The target is an RNA-binding S4 domain-containing protein from Actinomycetes.

Target sequence: MAAEHEHTGGTVRVDSWIWCVRLTKSRSQAATACRAGHVKVNGERVKPAQAVKVGDEVRLLHAGRERVVVVSRLLAKRVGAPVAVEAYVDNSPPPPPRTDVLAMGLRDRGTGRPTKRDRRELERLHGRSRG

Starting antibody Fv, numbered sequentially along each chain: VH: EVQLVESGGGLIQPGGSLRLSCAASGLDDEKDLLSWVRQAPGKGLEWVSVIKTPSLIAYADSVKGRFTISRDNSKNTLYLQMNSLRAEDTAVYYCARKGTNFDSWGQGTLVTVSS VL: DIQMTQSPSSLSASVGDRVTITCQASQDIDNNLNWYQQKPGKAPKLLIYDTSKLQTGVPSRFSGSGSGTDFTFTISSLQPEDIATYYCQQDFSIPFTFGQGTRLEIK

This is the structural model for those sequences.
Amino acid sequence: MAAEHEHTGGTVRVDSWIWCVRLTKSRSQAATACRAGHVKVNGERVKPAQAVKVGDEVRLLHAGRERVVVVSRLLAKRVGAPVAVEAYVDNSPPPPPRTDVLAMGLRDRGTGRPTKRDRRELERLHGRSRG
Amino acid sequence: EVQLVESGGGLIQPGGSLRLSCAASGLDDEKDLLSWVRQAPGKGLEWVSVIKTPSLIAYADSVKGRFTISRDNSKNTLYLQMNSLRAEDTAVYYCARKGTNFDSWGQGTLVTVSS
Amino acid sequence: DIQMTQSPSSLSASVGDRVTITCQASQDIDNNLNWYQQKPGKAPKLLIYDTSKLQTGVPSRFSGSGSGTDFTFTISSLQPEDIATYYCQQDFSIPFTFGQGTRLEIK
């Protein structure tokens, strides 16, 4: 498969950049996220072709997680993880607690819905006030 | 229109400290990058540091660990704290703003590091 | 870090001449290259951004071209007020870097 050339008149597209820094597994996923309104650049919803510059804040909602990153390097191609993490400053909120994942995994044999008990336990672990 | 005015330059001995200020107006607090760029007498331009609120901060290798960039949004003021100054830090220090590009520059403030 | 190399370091030309300055990046920077003019005793002034786009208010005798690693800045017909030092600068990656400058003088 030919590498995607992101040198289209000298702009780096946001969908390409997201993929290059490994925030999605494919460029198509990044483009889909843009069209779905799950990508914002400097607080505004953007098209996949939106040019990105050093200093832009990219917010991505993908795979159940919010990523908030500030571009420090542009990239011409997808890179390995050690290089990718140097291309942005990561301001993302922490991922969901592992206990939530474990509790859901215990319930997800064939149906996918947690029980009332599982839901109550998840709410306690999230630190909500329950009297 | 963006306006940038630097201050705080002067004569200081090696090993000393100095804080530069850049009073700014017309900035977009969320989008603009603010930078320090310096120029030693008779020499070229050297990028020193950049800040974008809330969290992008970077430095040239020549000043890492000695210089600290910061910004007070309530005062629209950019700062450069310079510690452990060396003779090679002697330069005119410019404040610059990058909206799309570095299209706004102050007139500079001179820092002289000499015995 | 991306190193920027300008050529020549200095040049002299006559009013009306076509002047060309080149800039080479140590790696591919797409079109993320800017050109600045600095007159003696003054702050730098942005002339050209994204390789070839003129900043507002810049005369059309200034132009830029190139891509990737090789870039060219041209003054089509040199004017007396163009005496200055010219710098290229990449904004592809932090740390941002400038070329060493080209001092332009009138014969």

All structures here are predictions, and every verdict on binding was computed from their interfaces rather than measured.

## Step 1: heavy S55H, light F92E

Heavy S55H with light F92E gave a far poorer predicted binder than the starting design. S55, in CDR-H2, had hydrogen-bonded to target N91, while F92, in CDR-L3, lay against target L74 and L75. A carboxylate beside leucines was probably costly, but the variant could not be placed reliably, and either mutation could have been responsible.

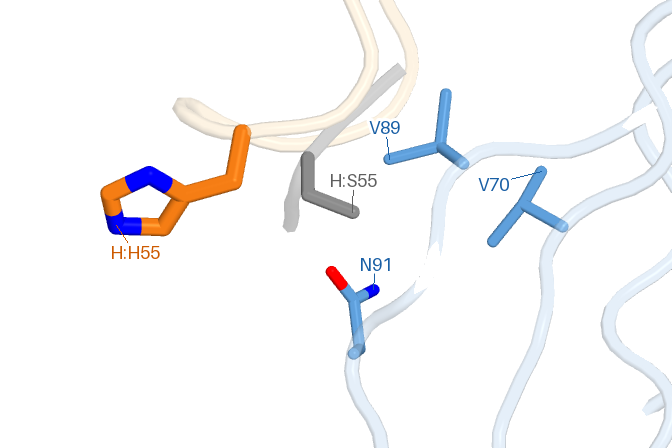
Heavy S55H laid onto the parent's pose near target V70, V89 and N91, with the old side chain gray, the new one orange and target residues blue. Each close-up shows one of several predicted models, with close polar atoms joined by dashes; the text follows the consensus of the predictions, so the two can differ.

## Step 2: heavy A58F

Heavy A58F underperformed the starting design in silico. The CDR-H2 alanine had made no lasting contact, whereas phenylalanine reached target S72 and V89. The added packing did not explain the decline.

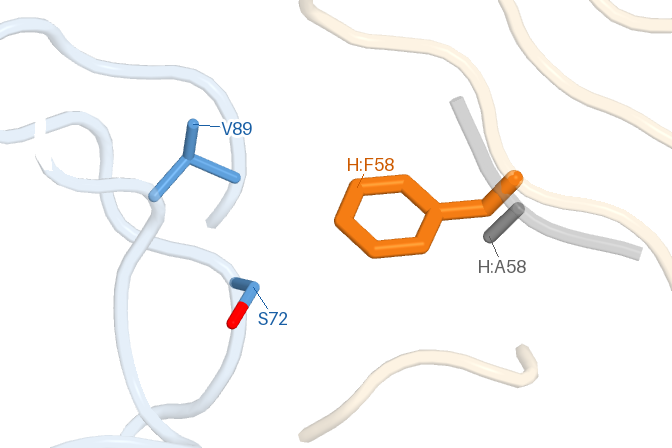
Heavy A58F beside target S72 and V89.

## Step 3: heavy L56F, light D28G

The combination of heavy L56F and light D28G was superior by the score and became the parent. In CDR-H2, leucine had covered target V70 and V89, and phenylalanine extended this to V71 and S72, plausibly because a broad ring suited these valine-rich strands. In CDR-L1, glycine gave up only a glancing contact with target H7. Light D91 also gained a salt bridge to target K53. Neither mutation was tested alone.

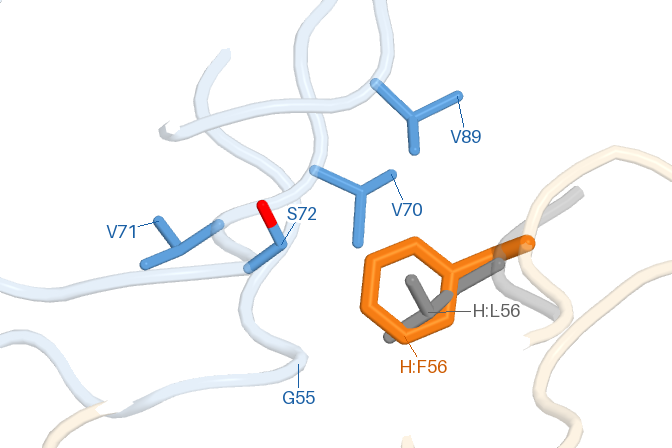
Heavy L56F with target G55, V70, V71, S72 and V89.

## Step 4: light I94N

Light I94N made the design far less likely to bind, by the model. This CDR-L3 isoleucine had packed against target V54 and S72 while its backbone hydrogen-bonded to that of S72. Asparagine left no dependable pose, suggesting that a polar amide could not replace the hydrophobic packing.

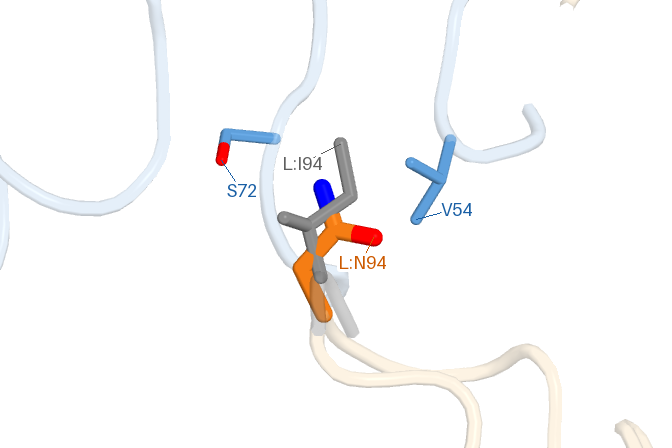
Light I94N near target V54 and S72.

## Step 5: heavy T100W

Heavy T100W was about level with the parent by the score and was not kept. At this CDR-H3 position, threonine had rested against target K53, and tryptophan reached A51 as well. The wider coverage brought no clear predicted benefit.

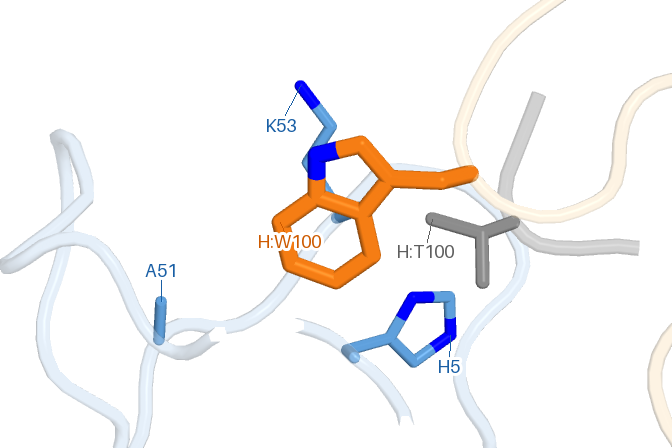
Heavy T100W with target H5, A51 and K53.

## Step 6: light I94Q

With light I94Q, the design fell far below the parent in silico. Glutamine is longer than asparagine, yet it too left the complex unresolved. Both results suggested that the site by target V54 and S72 needed isoleucine's nonpolar, branched shape.

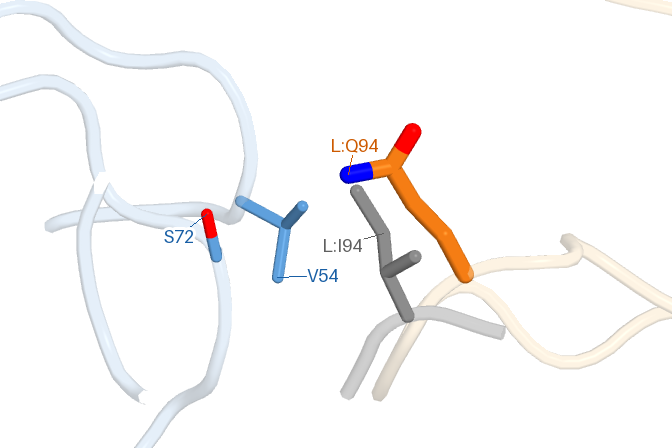
Light I94Q near target V54 and S72.

## Step 7: heavy N101D, light F92T

Together, heavy N101D and light F92T were markedly inferior by the score. Heavy 101, in CDR-H3, only brushed target K53 with either side chain. Light T92 kept the backbone hydrogen bond to target L74 but lost the packing on L74 and L75, and the salt bridge from light D91 to target K53 disappeared. Threonine was probably too small for the leucine patch, though the new aspartate may have contributed.

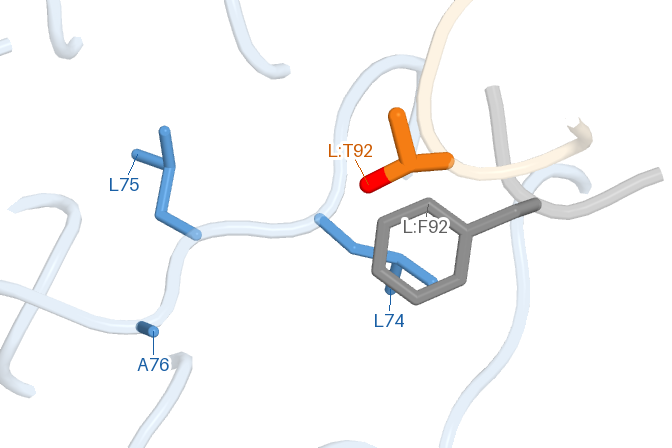
Light F92T beside target L74, L75 and A76.

## Step 8: heavy F56H, light D30V

A much poorer predicted binder came from heavy F56H with light D30V. F56 had spanned target V70, V71, S72 and V89, and D30, in CDR-L1, had touched target G9. Histidine's smaller, polar ring may have suited the valines badly, but with no trustworthy pose the two effects could not be separated.

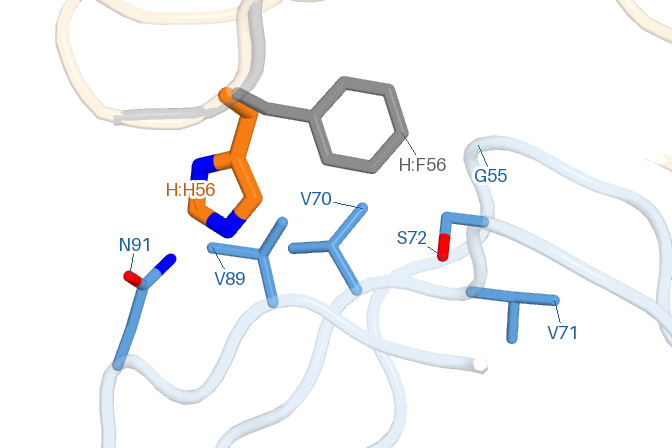
Heavy F56H laid onto the parent's pose among target G55, V70, V71, S72, V89 and N91.

## Step 9: heavy F56H, light F96D

Paired with light F96D, heavy F56H underperformed by a wide margin in silico. Again no convincing complex emerged. F96, in CDR-L3, had packed on target V54, so both mutations put polar groups at hydrophobic contacts. The recurrence cast suspicion on heavy H56, although a charge against target V54 could have been enough.

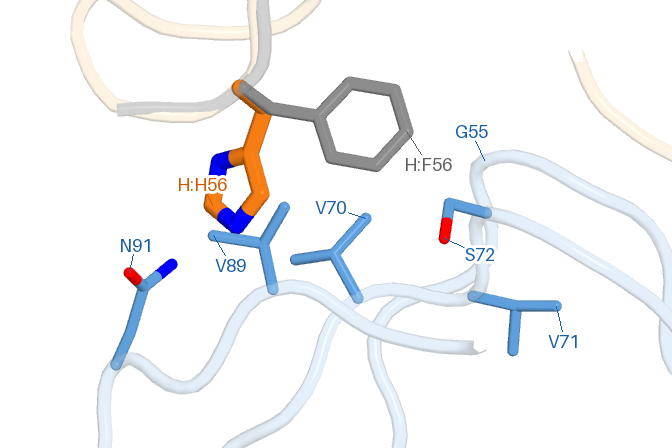
Heavy F56H, from the variant with light F96D, laid onto the parent's pose near target V70, V71, S72 and V89.

## Step 10: heavy T100W, light N31K

Heavy T100W plus light N31K was more likely to bind, by the model, and became the parent. Tryptophan again added target A51 to the K53 contact, while light 31, in CDR-L1, lay against target G10 before and after. Since T100W alone had been neutral, the lysine appeared to matter, by itself or with the tryptophan, although its contacts did not reveal why.

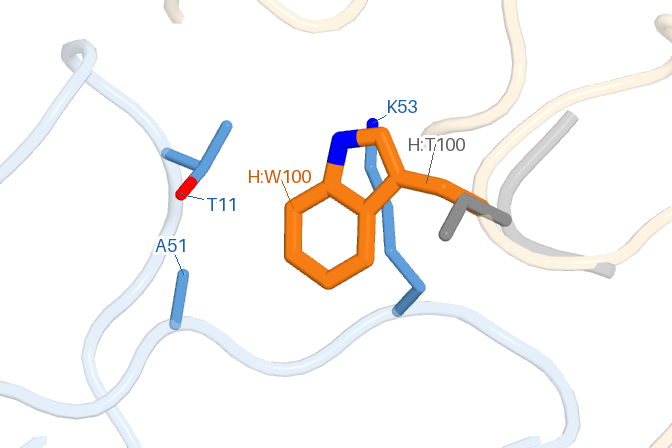
Heavy T100W with target T11, A51 and K53.

## Step 11: heavy S55G, light F96Y

Combining heavy S55G and light F96Y yielded a poorer predicted binder. Glycine, like the parent's serine, only grazed target V89 and N91, and tyrosine still packed on target V54. Heavy K31 gained a salt bridge to target E44, heavy K52 a hydrogen bond to target N42, and light D91 packing on target K53, but light I94 lost its packing on target S72. Glycine's flexibility or the added hydroxyl may have shifted the fit.

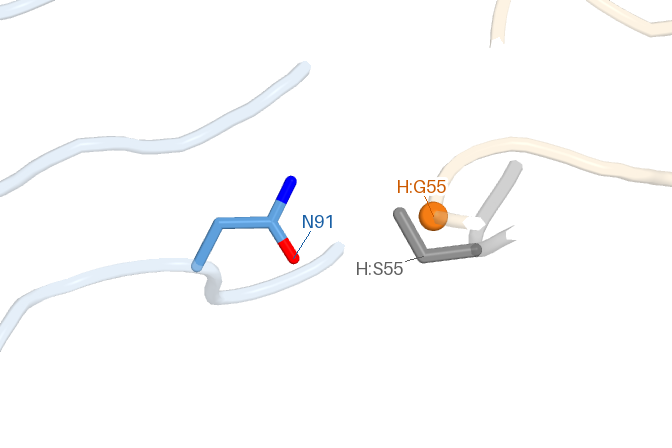
Heavy S55G near target N91.

## Step 12: light D50E

Light D50E was far inferior to the parent by the score. The CDR-L2 aspartate had formed a salt bridge with target K53. Glutamate instead lay against target G9 and G10, hydrogen-bonding to the G10 backbone. Light N32 lost its hydrogen bond to target K53, and light K31 its packing on target G10. With the charge unchanged, one extra methylene apparently sufficed to upset this network.

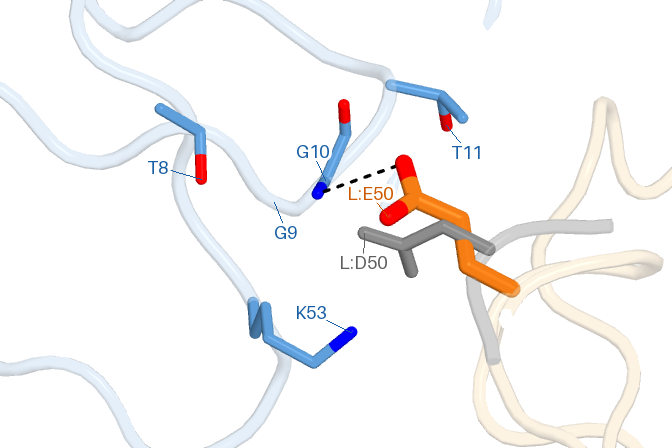
Light D50E with target T8, G9, G10, T11 and K53.

## Step 13: heavy W100Y, light F92L

The variant carrying heavy W100Y and light F92L underperformed in silico. Tyrosine kept target K53, traded A51 for H7 and hydrogen-bonded to the backbone of G9 and G10. Leucine retained its packing and backbone bond with target L74 but no longer reached L75. Heavy K52 gained a hydrogen bond to target N42, yet contacts from light K31, N32 and I94 to target G10, K53 and S72, respectively, were lost. The new polar bonds seemingly did not make up for these losses, and either mutation could have driven the decline.

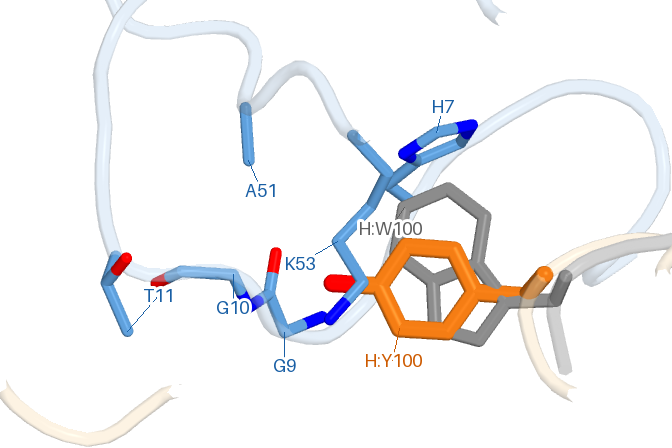
Heavy W100Y with target H7, G9, G10, T11, A51 and K53.

## Step 14: heavy A58F

On the current parent, heavy A58F gave a better predicted binder and was kept. As in step 2, phenylalanine reached target S72 and V89 where alanine had no stable contact. This time heavy K98, in CDR-H3, also gained a hydrogen bond to the target V54 backbone. The reversal pointed to the intervening mutations, perhaps heavy F56, which shared the same target surface.

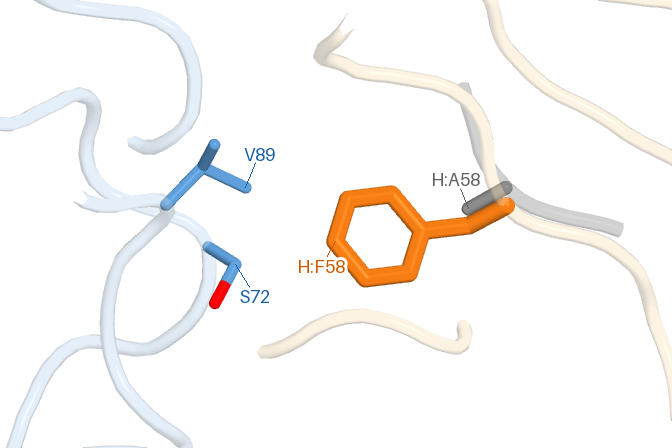
Heavy A58F beside target S72 and V89 in the later parent.

## Step 15: heavy K52Y, light S93D

By the model, heavy K52Y with light S93D was much less likely to bind. K52, in CDR-H2, had hydrogen-bonded to the target G55 backbone, and S93, in CDR-L3, had rested against target R73. Tyrosine removed a positive charge near target D56 and E57, which may have outweighed any attraction between the new aspartate and target R73. The pose was too uncertain to assign a cause.

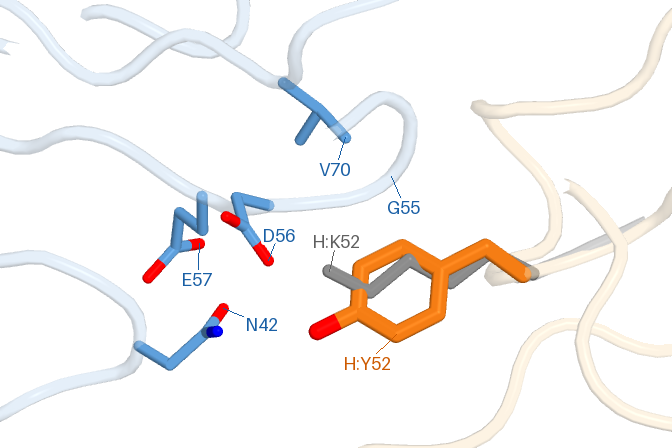
Heavy K52Y laid onto the parent's pose near target N42, G55, D56, E57 and V70.

## The final design and the target's preferences

The best design came from step 14 and carried heavy L56F, A58F and T100W with light D28G and N31K. It was a far better predicted binder than the start, with a confidently modelled interface.

Final sequence: VH: EVQLVESGGGLIQPGGSLRLSCAASGLDDEKDLLSWVRQAPGKGLEWVSVIKTPSFIFYADSVKGRFTISRDNSKNTLYLQMNSLRAEDTAVYYCARKGWNFDSWGQGTLVTVSS VL: DIQMTQSPSSLSASVGDRVTITCQASQGIDKNLNWYQQKPGKAPKLLIYDTSKLQTGVPSRFSGSGSGTDFTFTISSLQPEDIATYYCQQDFSIPFTFGQGTRLEIK

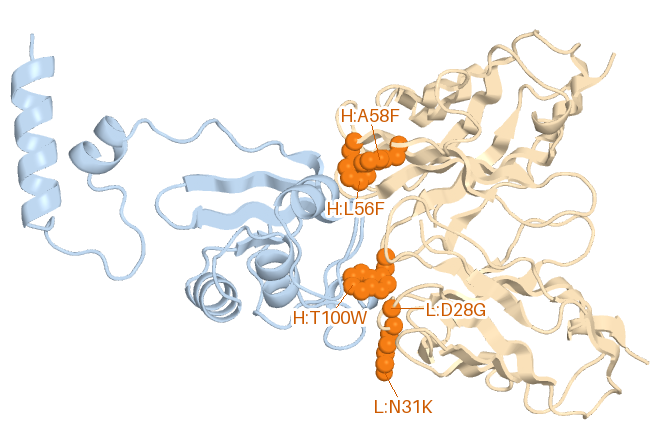
The final complex, with the target pale blue, the binder pale orange and side chains that differ from the start as orange spheres.

The predictions favored hydrophobic side chains on the target's nonpolar patches: phenylalanine at heavy 56 over V70, V71 and V89, phenylalanine at light 92 against L74 and L75, and light I94 and F96 against V54. Backbone hydrogen bonds from light 92 and 94 to target L74 and S72 accompanied this packing. Phenylalanine at heavy 58 helped only in the later background, and tryptophan at heavy 100 only alongside light K31.

Around target K53, the model favored short polar side chains, with light D50 and D91 forming salt bridges and light N32 a hydrogen bond. Heavy K52 and K98 supplied donors to the backbone of target G55 and V54. The clearest things to avoid were polar amides at light 94 and a longer acid at light 50. Smaller or more polar residues at heavy 56 and light 92 and 96 also looked unfavorable, though that evidence came from paired mutations.